Client: My target is UPF0146 protein MTH_1000 from Methanothermobacter thermautotrophicus.

Target sequence: MWNDLAVYIIRCSGPGTRVVEVGAGRFLYVSDYIRKHSKVDLVLTDIKPSHGGIVRDDITSPRMEIYRGAALIYSIRPPAEIHSSLMRVADAVGARLIIKPLTGEDIVTERKMKLVNYGRTYFYEYIAEVRSR

Starting minibinder: MSAIDELERLVETRENRRRNRRLVRRLREKLREYRRYLRNEAELSEEEARYYRQGLREIEEDIEVLRYYLRRRAAQ

Co-folded model of the target and the binder:
């Protein structure tokens, strides 16, 4: 379920690596689990942050320093309008991208994402090529 | 009016109507399926009951998230 998504992210990221959640603030279950059970460097972003622990950013006009060096970017139930921006940013920084969509939602990205079943959940994954800089 | 019925109404006045109609239809089908199994919960194994209860909560959350997005677009 939601723990399974968090466990997958932890396993893909390694301790001390940067992980960015895009669109945080409404649902904190996954981010809380990751912080409690790992040593990843988790950054939460949102266009309208709910509190000071969340970095304000619009992924369609991103501040790239937030994402540079990230091993993984994930978003839970993002609006379809930002799907392609998520992929473009992940591609630009060489990060793995995970999108947990709404049930039955098609992913709207320039490149195909792969369906992953893990535990009692599913999500889409795109593995960006690692880039220098 | 149920949350899913409101979604069907909201879709008609928002952009991406065809895509959103398809999504709402899929959400309604899954909602009906999971509710049907849980009406007969006594006939389910403990594992099956957990699966459908968890899935139902996820579907209900998906509906609320989509409703939030569609309502917000109208307010702008």
């Amino acid at each position: 379920m939601w723990n399974d998504l968090a466990v997958y992210i932890i396993r893909c990221s390694g301790p001390g690596t940067r992980v960015v959640e895009v669109g945080a603030g409404r649902f904190l279950y996954v981010s809380d689990y990751i912080r409690k059970h790992s040593k990843v460097d988790l950054v939460l972003t949102d266009i309208k942050p709910s509190h000071g622990g969340i970095v304000r950013d619009d992924i369609t006009s991103p501040r790239m320093e937030i994402y540079r060096g990230a091993a993984l970017i994930y978003s839970i139930r993002p609006p379809a309008e930002i799907h392609s921006s998520l992929m473009r940013v992940a591609d630009a920084v060489g990060a793995r991208l995970i999108i947990k969509p709404l049930t039955g939602e098609d992913i709207v990205t320039e490149r195909k994402m792969k369906l992953v079943n893990y535990g009692r959940t599913y999500f889409y994954e795109y593995i960006a090529e690692v880039r220098s800089r | 009016m149920s949350a899913i019925d409101e979604l069907e109404r909201l879709v008609e006045t928002r952009e991406n109507r065809r895509r959103n109609r398809r999504l709402v239809r899929r959400l309604r089908e899954k909602l009906r399926e999971y509710r049907r199994y849980l009406r007969n919960e006594a006939e389910l194994s403990e594992e099956e009951a957990r699966y459908y209860r968890q899935g139902l909560r996820e579907i209900e959350e998906d509906i609320e998230v989509l409703r939030y997005y569609l309502r917000r677009r109208a307010a702008q």

Consultant: None of these binders has been made or tested; their structures and binding effects are all predictions.

Client: In the binder, R22 forms a salt bridge with target D106, Q54 rests against target M1, and I59 grazes target T103. How do R22I, Q54Y and I59Q together alter recognition?

Consultant: Predicted recognition worsens sharply. No reliable bound arrangement emerges, so contacts cannot tell us which mutation is responsible. The starting design remains our template.

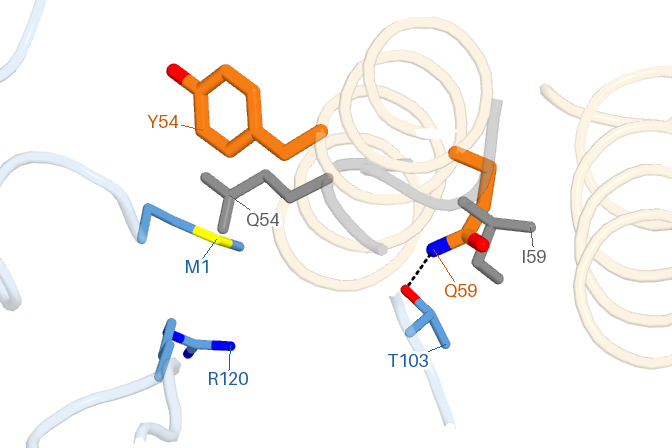
Q54Y and I59Q near target M1, T103 and R120, with old side chains gray, new ones orange and target residues blue. Throughout, dashed lines are the polar contacts of just the one model drawn; the text follows the consensus of the predictions, so the two can differ.

Client: I only have budget for mutants that improve binding. Does L23Y qualify? This helix 2 leucine lies against target L102 and E105.

Consultant: It doesn't; predicted binding falls steeply. The tyrosine keeps those partners and hydrogen-bonds to the target's T103 backbone, but the binder shifts, and its R22 and R26 lose their salt bridges to target D106. The ring is probably too bulky here.

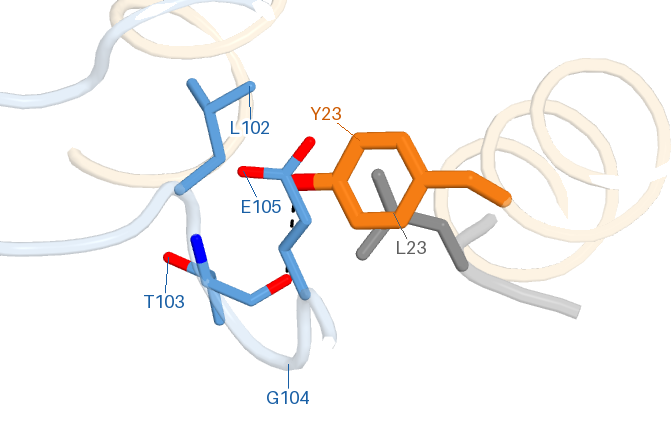
L23Y with target L102, T103, G104 and E105.

Client: Binder K30 just brushes target T103, and R50 sits near the similarly charged target R120. Would K30L with R50W improve on the template?

Consultant: No, a predicted step backward. The leucine meets target T103 and the tryptophan meets target M1 and R120, but binder L23 and L66 let go of target L102. Losing that hydrophobic packing may outweigh any relief from charge repulsion.

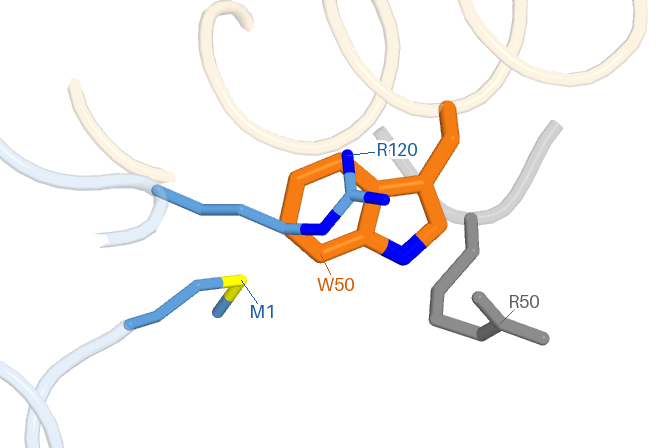
R50W with target M1 and R120.

Client: Binder R26 holds the target's G104 backbone and D106. D62, on helix 3, pairs with target R77, touches L102 and hydrogen-bonds to T103. What do R26T and D62W do to recognition?

Consultant: It is predicted to be far worse, with no dependable placement of the binder. Removing both polar anchors is a plausible cause, though their effects cannot be separated.

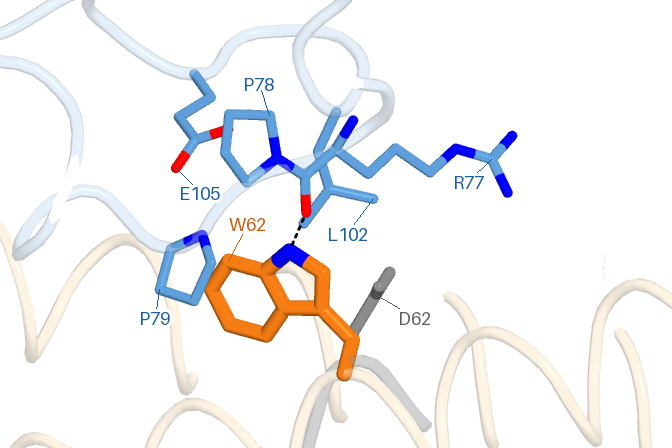
D62W with target R77, P78, P79, L102 and E105, the old binder overlaid on the new pose.

Client: Does L23T with R26Q earn a place in my budget? The leucine contacts target L102 and E105, the arginine target G104 and D106.

Consultant: It doesn't; computed binding drops a long way. The threonine keeps only L102, and the glutamine holds G104 but has no charge to offer D106. Binder E58 also loses its salt bridge to target K100. These losses probably add up.

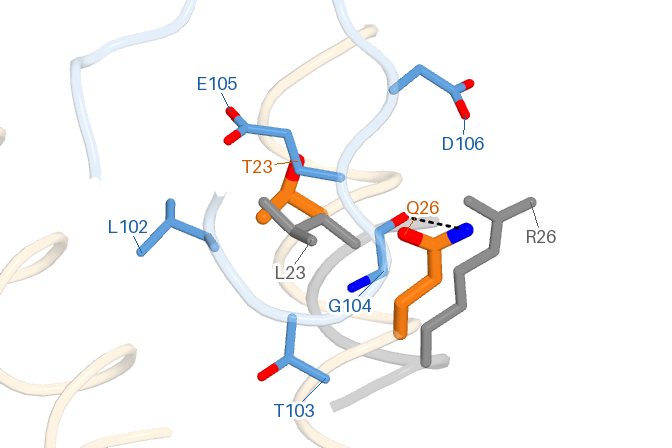
R26Q and L23T beside the target loop from L102 to D106.

Client: Binder E61 pairs with target R77, while Y69 hydrogen-bonds to that arginine's backbone and covers target P78 and P79. Is E61W with Y69Q an improvement?

Consultant: No, it is modelled as a step backward. The tryptophan touches R77 without a salt bridge, and the glutamine keeps the backbone bond and P79 but loses P78. The missing charge pair may matter, but neither mutation is isolated.

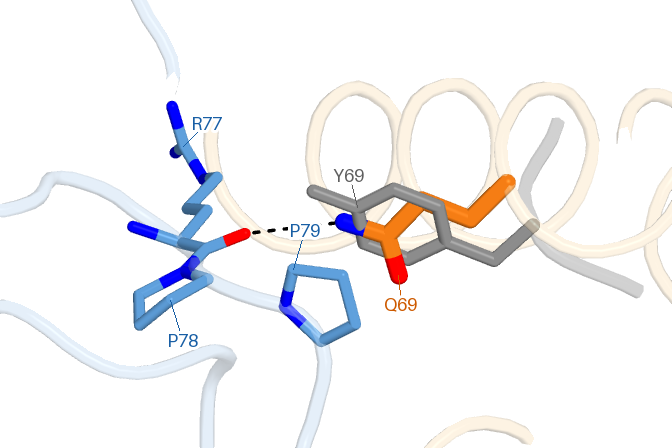
Y69Q with target R77, P78 and P79.

Client: How do R22K and V65I affect recognition? The arginine pairs with target D106, and the helix 3 valine sits against target R77 and L102.

Consultant: Predicted recognition probably worsens. The lysine preserves the salt bridge, and the isoleucine keeps both partners while reaching the target's own R26. Binder E58 loses target K100, which might explain a decline after such mild changes.

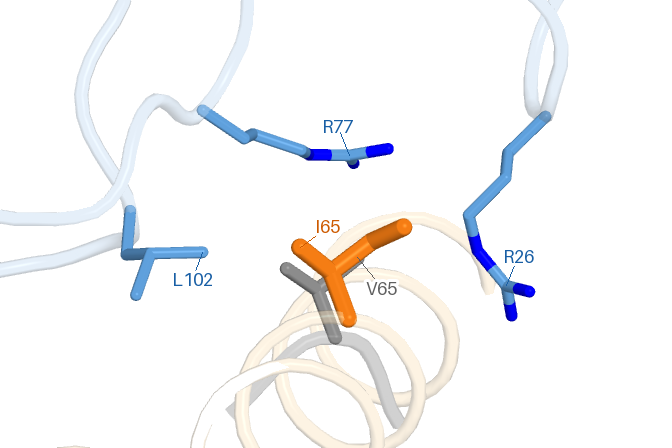
V65I with target R26, R77 and L102.

Client: Binder Q54, on helix 3, leans on target M1. Does Q54E alone qualify for my budget?

Consultant: It qualifies; predicted binding goes up. The glutamate still touches M1 and adds a salt bridge to target R120. It likely helps by supplying a complementary charge with almost no change in shape. This mutant becomes the template.

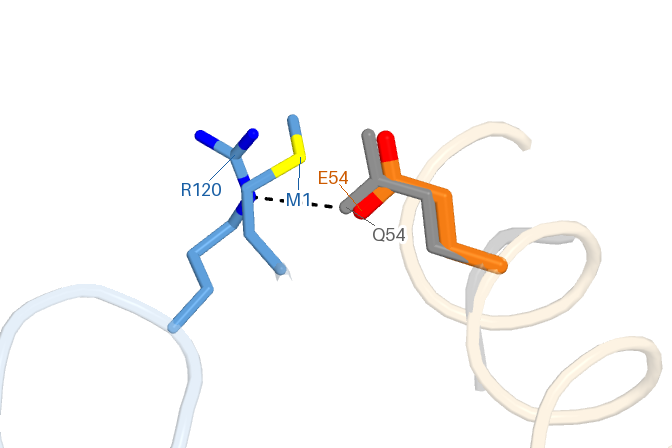
Q54E with target M1 and R120.

Client: Binder loop residue N16 hydrogen-bonds to target E81, R50 lies near target R120, and Y69 engages target R77, P78 and P79. Would N16H, R50V and Y69M together beat the new template?

Consultant: No, the prediction is a step backward. The histidine retains the E81 bond and the valine touches R120, but the methionine keeps only P79. Its inability to donate a hydrogen bond to the R77 backbone is one possible cause.

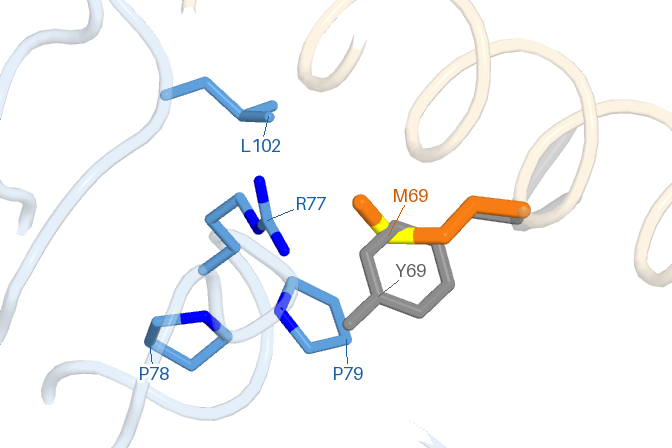
Y69M with target R77, P78, P79 and L102.

Client: How does Y69T alone alter recognition, given that tyrosine's hold on the target's R77 backbone and both prolines?

Consultant: Modelled recognition worsens. The threonine touches only P79. Although it has a hydroxyl group, it seems too short to reach the backbone of R77.

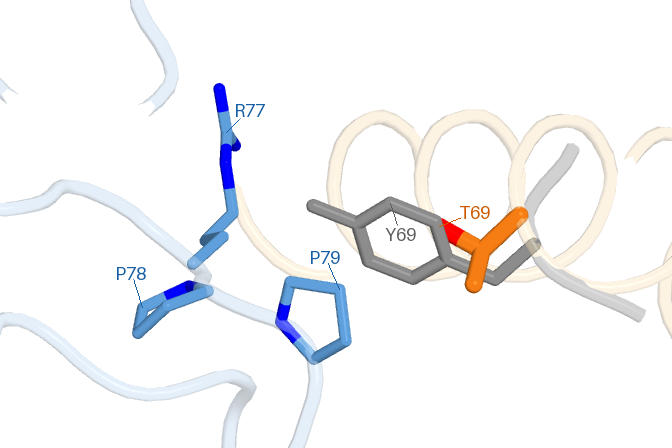
Y69T with target R77, P78 and P79.

Client: Binder D62 ties together target R77, L102 and T103. Is D62Y worth funding?

Consultant: It isn't; expected binding goes down. The binder adopts a different pose, with the tyrosine against target P78, P79, L102 and E105, hydrogen-bonding to E105 and the A80 backbone. These contacts apparently cannot replace a compact carboxylate serving both R77 and T103.

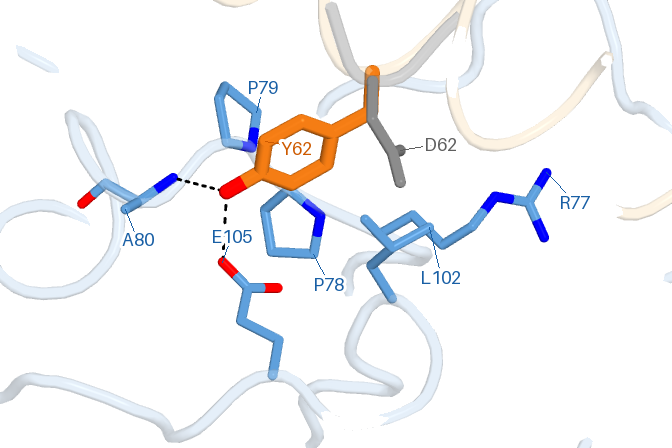
D62Y with target R77 to A80, L102 and E105, the old binder overlaid on the new pose.

Client: Binder R18 has no stable target partner, R22 pairs with target D106, and Y69 meets the target's R77 backbone, P78 and P79. Are R18E, R22K and Y69R together an improvement on the template?

Consultant: Yes, a predicted improvement, and all three join Q54E in the template. The glutamate has no lasting contact either, the lysine keeps D106, and the new arginine keeps P79 and the R77 backbone bond. Binder R19 and E58 gain packing against target A80 and M1, respectively. No single mutation can take the credit, but a long hydrogen-bond donor appears acceptable at 69, even without P78.

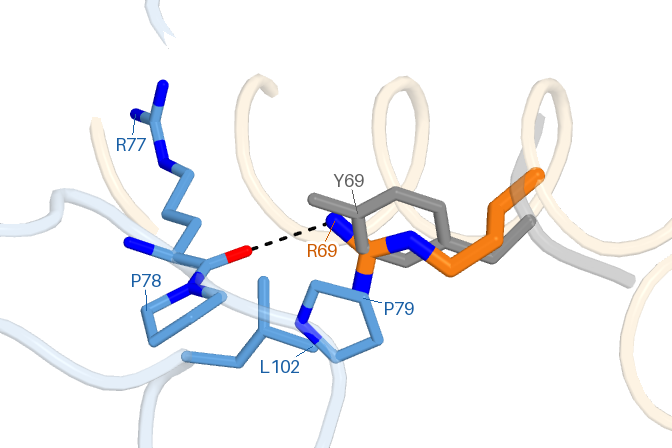
Y69R with target R77, P78, P79 and L102.

Client: Binder I59 now rests on target T103, and V65 on target R77 and L102. How does I59V with V65I change recognition?

Consultant: Predicted recognition improves slightly, so both enter the template. The new valine keeps T103, while the new isoleucine touches R77 but not L102. The contacts don't explain the gain. V65I also appears in a probably weaker mutant, so its own contribution is unclear.

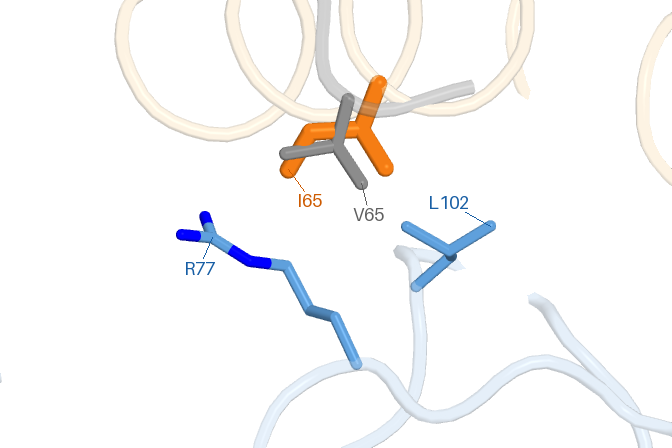
V65I with target R77 and L102.

Client: Binder N16 hydrogen-bonds to target E81, and E61 forms a salt bridge with target R77. Does N16E with E61Y make my budget?

Consultant: It doesn't; predicted binding goes down. The new glutamate faces negatively charged E81, and the tyrosine lies against R77 without balancing its charge. Binder E58 switches from target K100 to R77, and E54 loses its bridge to target R120. Poorer charge matching is the likely reason.

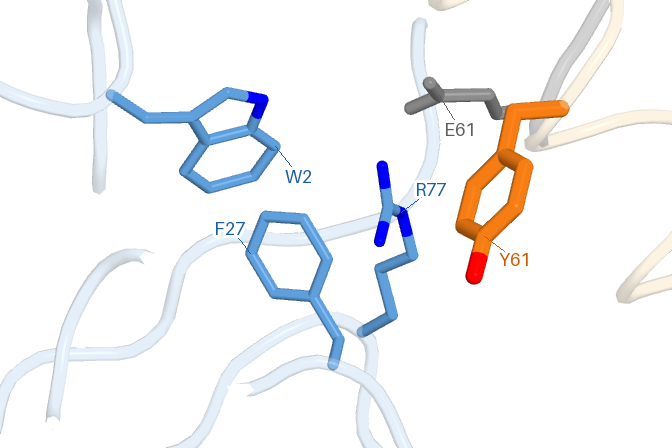
E61Y with target W2, F27 and R77.

Client: Which design is best overall?

Consultant: The template carrying R18E, R22K, Q54E, I59V, V65I and Y69R. It is predicted to bind far better than the start, with a confidently modelled interface.

Final sequence: MSAIDELERLVETRENRERNRKLVRRLREKLREYRRYLRNEAELSEEEARYYREGLREVEEDIEILRYRLRRRAAQ

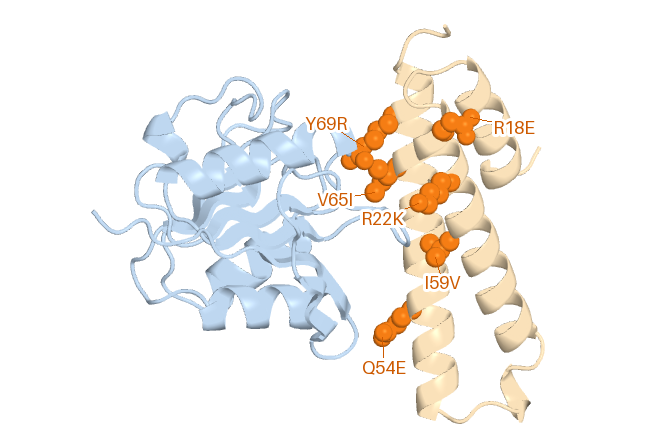
The final complex, with the target pale blue, the binder pale orange and side chains that differ from the start as orange spheres.

Client: What does this target want from a binder?

Consultant: The predictions favor an acidic face on binder helix 3: E54 for target R120, E58 for target K100, and E61 and D62 for target R77, with D62 also bonding to target T103. Single mutations give the clearest support for E54 and D62. Nearby, they favor branched hydrophobic residues at 59 and 65, and a side chain at 69, such as arginine or tyrosine, that can donate a hydrogen bond to the target's R77 backbone while covering P79.

On binder helix 2, they favor positive charges at 22 and 26 facing target D106, and leucine at 23 against target L102 and E105. In the preceding loop, neutral N16 suits target E81.

They argue against aromatic rings at binder positions 23 and 62 and a short side chain at 69. Less certainly, because those mutations come in combinations, they also discourage replacing binder R26, trading E61 for an aromatic residue, or placing an acid at 16.